Side-chain changes in a minibinder against ImuA

The target is protein ImuA from Rhodobacterales: MPAAVSHLLTRQSHRGPKAPAVKVLEDVTFERGRAHEICGNARRTMAFAVGQAMVGNILWIRPSWAPGRLNPEGFMRFVDPGRIIMATPKRPEDLLWCTEEALRAGVIPLIVADLPGPPGLTAVRRLHLAAETGAELSAAPPLGLLLTPDKGGAPGVETRWSMRAAHVDTKAEAWVLDRVRARTSPEKRFYIKGLKEGFALTDGPVSDALAR

The starting binder has 66 residues: MTLEEAKEKVLEPLDKLTEPNSLAIVEIPDEDDDDIDNDFFAVLVYDGGKKKATLILKGKTYEVSR

Co-folded model of the target and the binder:
Amino acid sequence: MPAAVSHLLTRQSHRGPKAPAVKVLEDVTFERGRAHEICGNARRTMAFAVGQAMVGNILWIRPSWAPGRLNPEGFMRFVDPGRIIMATPKRPEDLLWCTEEALRAGVIPLIVADLPGPPGLTAVRRLHLAAETGAELSAAPPLGLLLTPDKGGAPGVETRWSMRAAHVDTKAEAWVLDRVRARTSPEKRFYIKGLKEGFALTDGPVSDALAR
Amino acid sequence: MTLEEAKEKVLEPLDKLTEPNSLAIVEIPDEDDDDIDNDFFAVLVYDGGKKKATLILKGKTYEVSR
Repeated sequence: MPAAVSHLLTRQSHRGPKAPAVKVLEDVTFERGRAHEICGNARRTMAFAVGQAMVGNILWIRPSWAPGRLNPEGFMRFVDPGRIIMATPKRPEDLLWCTEEALRAGVIPLIVADLPGPPGLTAVRRLHLAAETGAELSAAPPLGLLLTPDKGGAPGVETRWSMRAAHVDTKAEAWVLDRVRARTSPEKRFYIKGLKEGFALTDGPVSDALAR
Repeated sequence: MTLEEAKEKVLEPLDKLTEPNSLAIVEIPDEDDDDIDNDFFAVLVYDGGKKKATLILKGKTYEVSR
């Protein structure tokens, strides 16, 4: 049981990953060389926040049959569109195969799998093995983000986050981010406001300040 | 389409992948068959020294190197 066991065994003893975690905001971190899940209706916004905190290209993998498209006008203030490589596989199984192969290659620092639903445990374990292989080829191991609808539920992910829009009744952009599951950190709710070209934490919901 | 035909078809886009540490995604349709389940899907990688294409069909992978 060589590789899969070593990645899943020691939740409490693996607090110090081999590479520095990506810090998006205070206490909002993503370990490299791992697959993380982001769910909720603003999950793509959170993926751009992660990309903004990183250097290099982003491979964005989405189903060719999914409605809608990434709109540069919606994300360009956070991430230069020139950093995005789009892949639009026509078959559901190729979404995860593409993700796995991209992680294994280790040449792209951020791999975003924009999925129609959470993958199963076997698939997530394969992604972690692939990311470990890719890490051997890079000083900054690849980071996998699994974007899943609704409440997600991909087993075996390093962390699970839920990002929801909270713009109602305000002129300012705001979100609620929940850390739903992490191996070494408790559940926590974060309140986030939009800045001209970024994000900031707030002490509570933003909408009440603007209603006045 | 045969595996050999698909391997040949990825060579041109693989040669065009000239930026080190880059990746490209290509689809290789079967010209004689509209069923997308028979298309090869390929991930092309250039790490700055070697170019490699990994082709995927029905859960099996195949490699071509340059």

The site on the target includes helical residues E93, D94, W97, C98, E101, A102 and A105, strand residues L59, I85 and A87, and loop residues T88 to R91, V107 and I108. The binder faces it with four strands and a loop. Every structure and outcome here is computed, and none rests on a binding measurement.

Each step alters the working design, meaning the best binder so far, and is compared with it.

1. What follows from N21L and D47K, when N21 only grazes target V107 and I108, and loop residue D47 grazes target V107? The variant ranks far lower and is dropped. It has no reliable placement on the target, and the faint original contacts do not explain so large a loss.

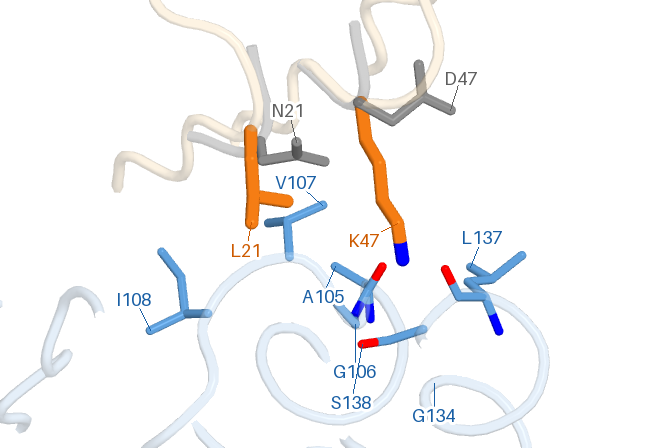
N21L and D47K laid onto the earlier pose near target V107 and I108, with old side chains gray, new ones orange and target residues blue. Only one of the repeated predictions is pictured each time, with dashes for its possible hydrogen bonds; some don't hold up in repeat predictions, and the text doesn't count them.

2. E27 in the first strand forms a salt bridge with target K90, and V43 in the second rests against target E101, so how do E27L and V43I fare? Predicted binding is greatly reduced, and neither change is kept. No convincing complex emerges. Leucine cannot pair with a lysine's charge, a plausible cost, though the extra bulk at position 43 may also matter.

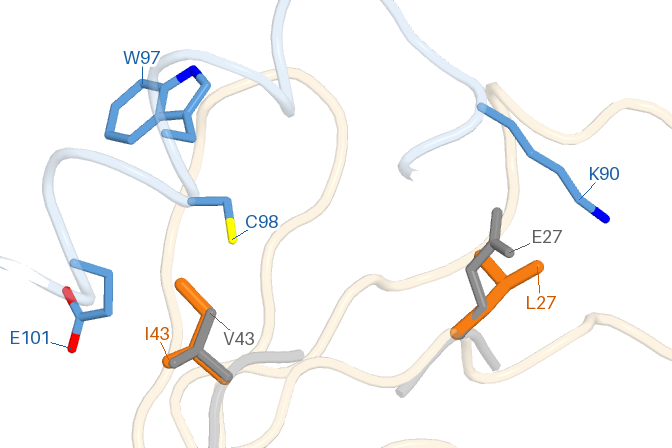
V43I and E27L overlaid on the earlier pose, with target K90, W97, C98 and E101.

3. What about P13A, at a helix position with no lasting target contact, together with E27Q, at the salt bridge to target K90? The pair is inferior by the score, so the starting design stays. The variant's placement is uncertain. Glutamine has roughly glutamate's shape without its charge, which suggests that the charge helps here, but an effect of P13A cannot be excluded.

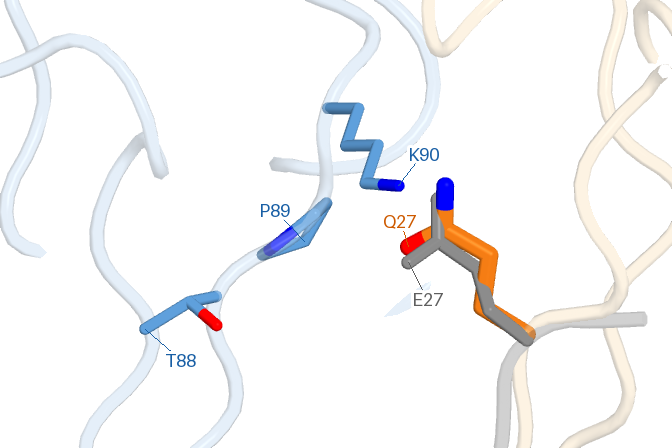
E27Q set onto the earlier pose beside target T88, P89 and K90.

4. How does the binder respond to I25R and D37N, where I25 lies against target A87 and C98, and D37 makes a backbone hydrogen bond with target R91? The changes are predicted to be very harmful and are discarded. No dependable pose is found. A likely cause is the long, charged arginine entering a nonpolar patch, although D37N may contribute.

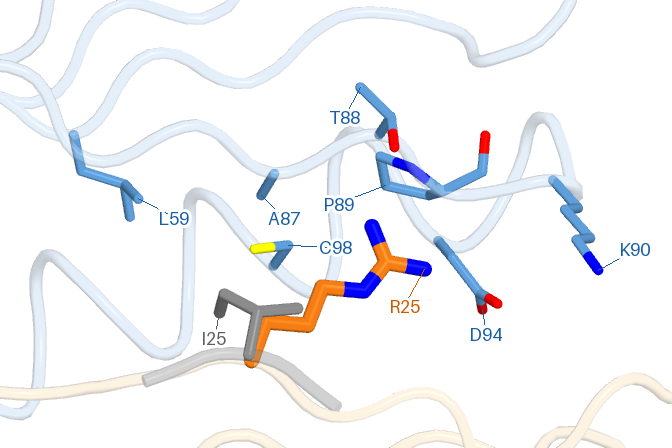
I25R placed on the earlier pose among target L59, A87, P89 and C98.

5. What happens with I25V, at that same contact with target A87 and C98, plus I56W, where the third-strand isoleucine touches target W97? This variant ranks far higher and becomes the working design. V25 keeps both neighbors, while W56 lies against target W97 and donates a hydrogen bond to target D94. Binder E27 also gains a hydrogen bond to the backbone of target K90. The broad indole ring and a less crowded position 25 may both help, but their shares cannot be separated.

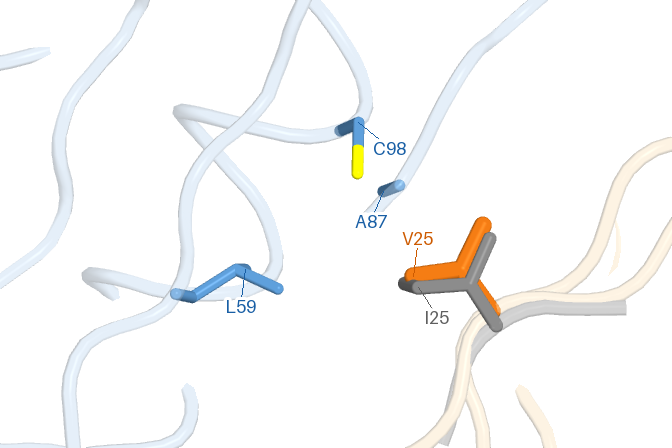
I25V with target L59, A87 and C98.

6. In the second strand, F41 now sits against target P89, D94, W97 and C98, so what does F41I do? Predicted binding is greatly improved, and I41 is carried forward. It touches the same target residues, while binder W56 loses its hydrogen bond to target D94. The contacts alone do not account for the gain. Perhaps a compact, branched side chain fits between the target's loop and helix more easily than a rigid ring.

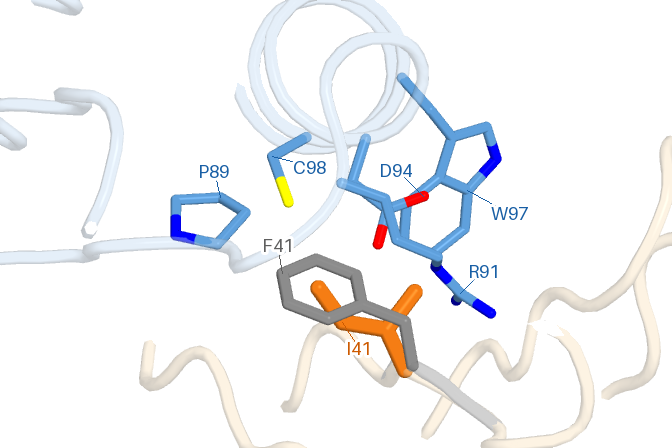
F41I among target P89, D94, W97 and C98.

7. What comes of E27Q and I36Q, given that E27 holds target K90 by a salt bridge and a hydrogen bond while lying near the like charge of target D94, and I36 has a backbone hydrogen bond with target R91? The result ranks lower and is set aside. Q27 still touches target K90 but loses both bonds, Q36 only brushes target R91, and binder T61 loses contact with target W97. These losses seem to outweigh any relief of charge repulsion, though E27Q again is not tested alone.

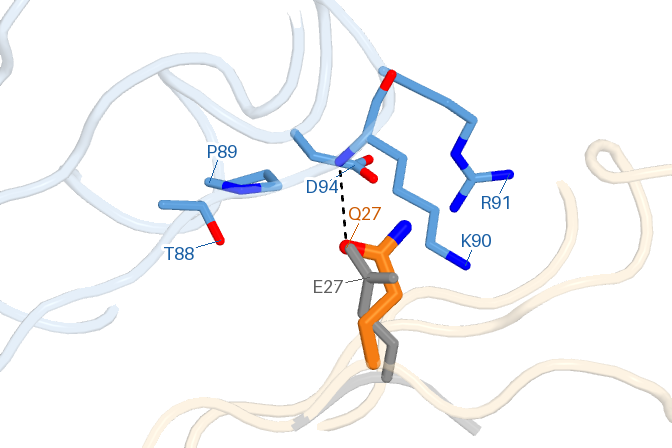
E27Q near target P89, K90, R91 and D94.

8. L23 in the first strand nestles among target L59, A102, V107 and I108, so how does L23W turn out? It is far inferior by the score, and leucine stays. The binder can no longer be placed with confidence. Tryptophan is largely nonpolar, like this pocket, but is probably too big for it.

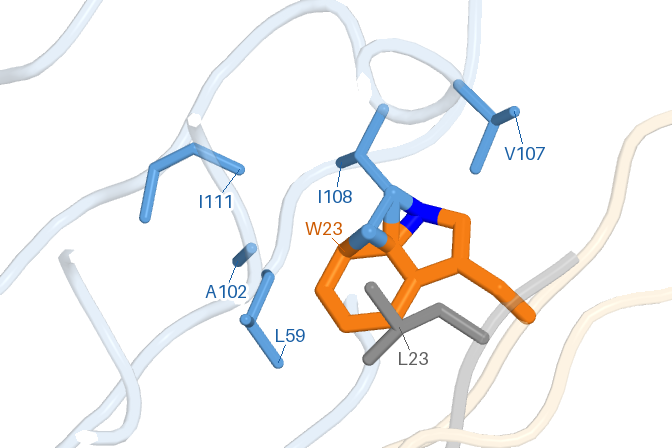
L23W with target L59, A102, V107 and I108.

9. What if L23I, in that same pocket, accompanies I41R, where isoleucine meets target P89, D94, W97 and C98? Predicted binding is sharply reduced, leaving the working design as it was. There is no trustworthy pose to inspect. Burying arginine's charge may cost more than nearby target D94 can repay, and isoleucine's branching close to the backbone may suit the pocket less well than leucine's shape.

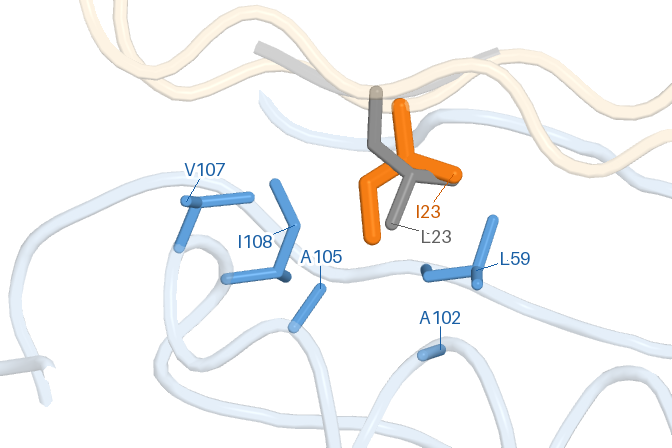
L23I beside target L59, A102, A105, V107 and I108.

10. How do N21V and D39Y perform, with N21 at the fringe of target V107 and I108, and loop residue D39 linked to target R91 by a backbone hydrogen bond? Together they are predicted to be very harmful, and both are dropped. The modelled complex is unreliable. Tyrosine might crowd the loop, or position 21 might need a polar residue, which would also fit step 1.

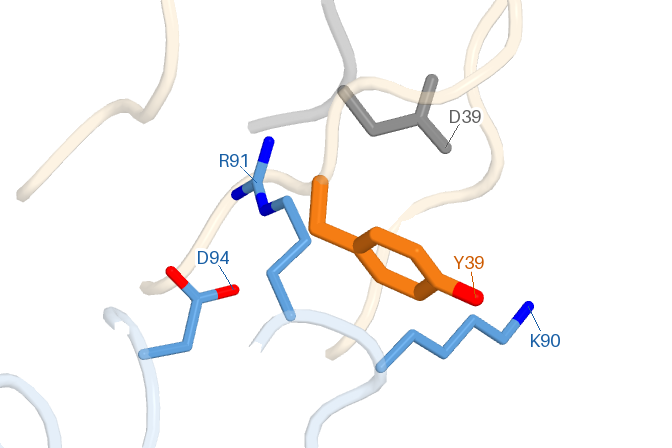
D39Y superimposed on the earlier pose near target K90, R91 and D94.

11. With V25 touching target A87, and I41 touching target P89, D94, W97 and C98, what is the effect of V25L and I41W? The variant ranks far lower and is not kept. It settles into no clear position on the target. Both changes add bulk at the center of the interface, so crowding is a reasonable inference, in line with steps 5 and 6.

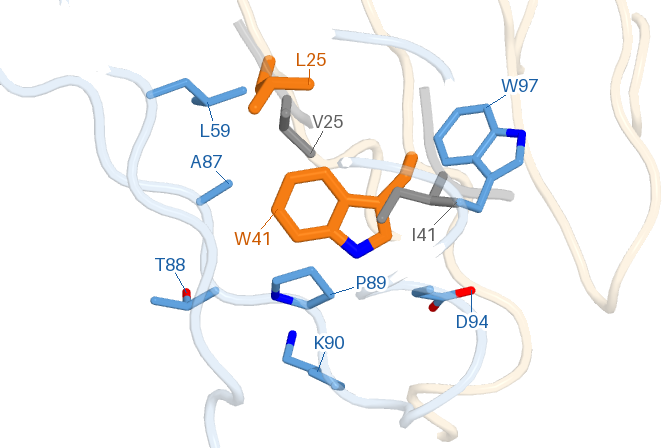
I41W and V25L with target L59, A87, P89, D94 and W97.

12. T61 in the fourth strand leans on target W97, so what does T61W bring? Predicted binding is much reduced, and threonine remains. No credible pose shows the rings stacking. With binder W56 already against target W97, there may be no room for another indole.

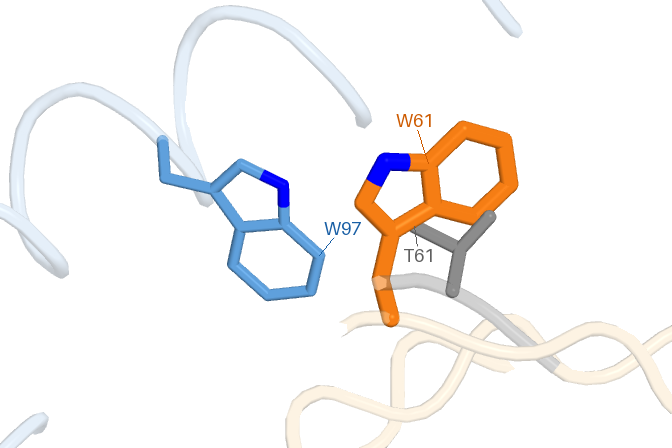
T61W next to target W97.

13. What does N21F do by itself, where asparagine makes only glancing contact with target V107 and I108? It is far inferior by the score and is rejected. The binder's placement is doubtful, and the contacts offer no explanation. Leucine, valine and phenylalanine here all appear in much poorer variants, hinting that asparagine supports the binder's local shape.

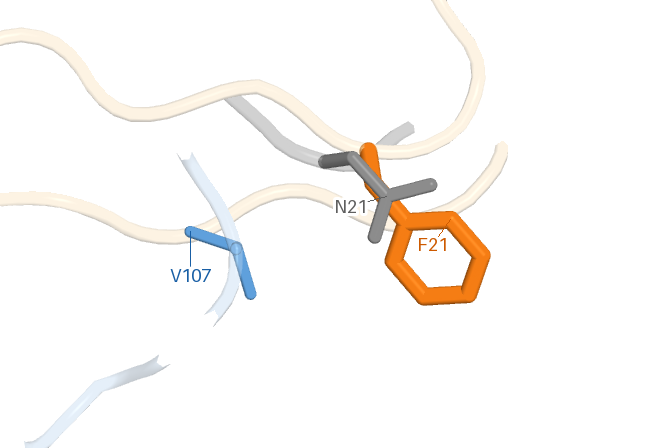
N21F beside target V107.

14. What results from D39G and W56R, when D39 has a backbone hydrogen bond with target R91, and W56 covers target E93, D94 and W97? The pair is superior by the score and joins the working design. R56 keeps contact with target E93 and W97 and forms a salt bridge with target D94, while G39 has no steady partner. Binder E27 gains contact with target P89 but loses its salt bridge to target K90. Binder I36 loses its bond to target R91, and binder T61 trades packing against target W97 for a hydrogen bond. Adding a positive charge and removing a negative one probably suits this acidic patch, though neither change is isolated.

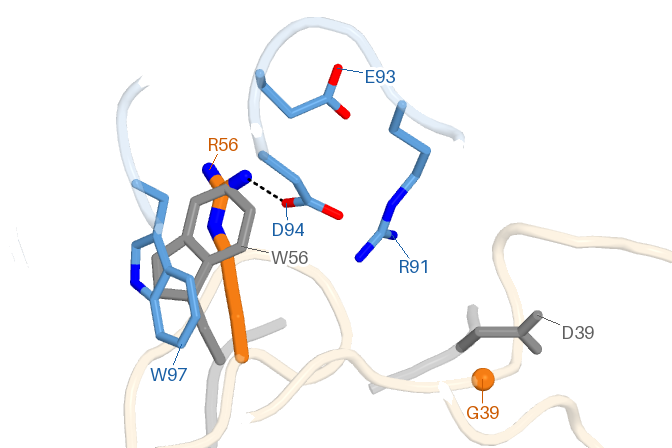
W56R and D39G with target R91, E93, D94 and W97.

15. How do T54F and R56F fare in the third strand, where T54 touches target W97 and E101, and R56 touches target E93 and W97 and pairs with target D94? They are predicted to be very harmful, and neither is adopted. No reliable complex is obtained. Phenylalanine cannot form the salt bridge, and the added rings may crowd target W97.

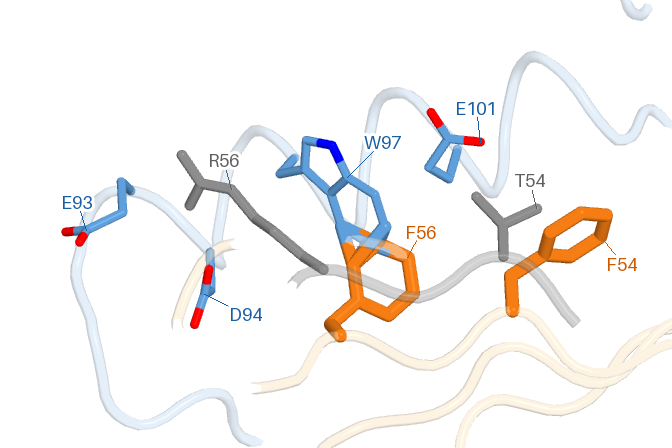
R56F and T54F near target E93, D94, W97 and E101.

The best design overall comes from step 14. It carries I25V, D39G, F41I and I56R relative to the start, ranks far higher than the start, and has a confidently predicted interface.

Its sequence is: MTLEEAKEKVLEPLDKLTEPNSLAVVEIPDEDDDDIDNGFIAVLVYDGGKKKATLRLKGKTYEVSR

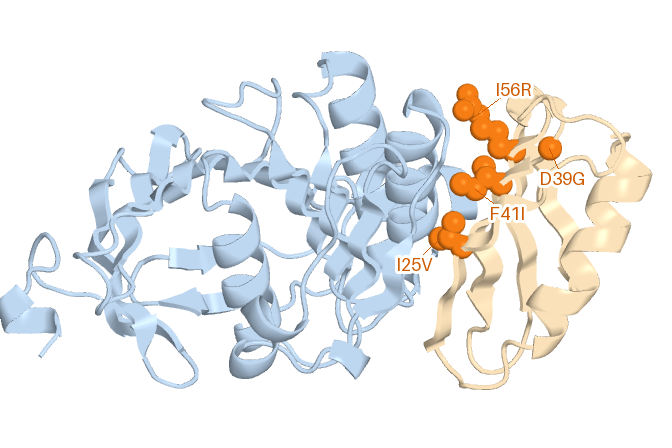
The whole final complex, with the target pale blue, the binder pale orange and the side chains that differ from the start as orange spheres.

The predictions favor a binder sheet with a center of modestly sized nonpolar side chains. L23 fills the pocket of target L59, A102, V107 and I108, and V25 meets target A87. I41 and V43 lie against target W97 and C98, and V45 reaches target A105 and V107. The clearest single preference is for isoleucine over phenylalanine at position 41.

Around that center, the predictions favor polar partners: arginine at 56 for target D94, glutamate at 27 for the backbone of target K90, and small threonines at 54 and 61 beside target W97. Asparagine is best retained at 21, while the loop's hydrogen bonds to target R91 appear dispensable.

The changes most clearly disfavored are large rings at binder positions 21, 23 and 61. Paired changes also argue, less firmly, against arginine or extra bulk at 25 and 41, a neutral residue at 27, and phenylalanines at 54 and 56 together.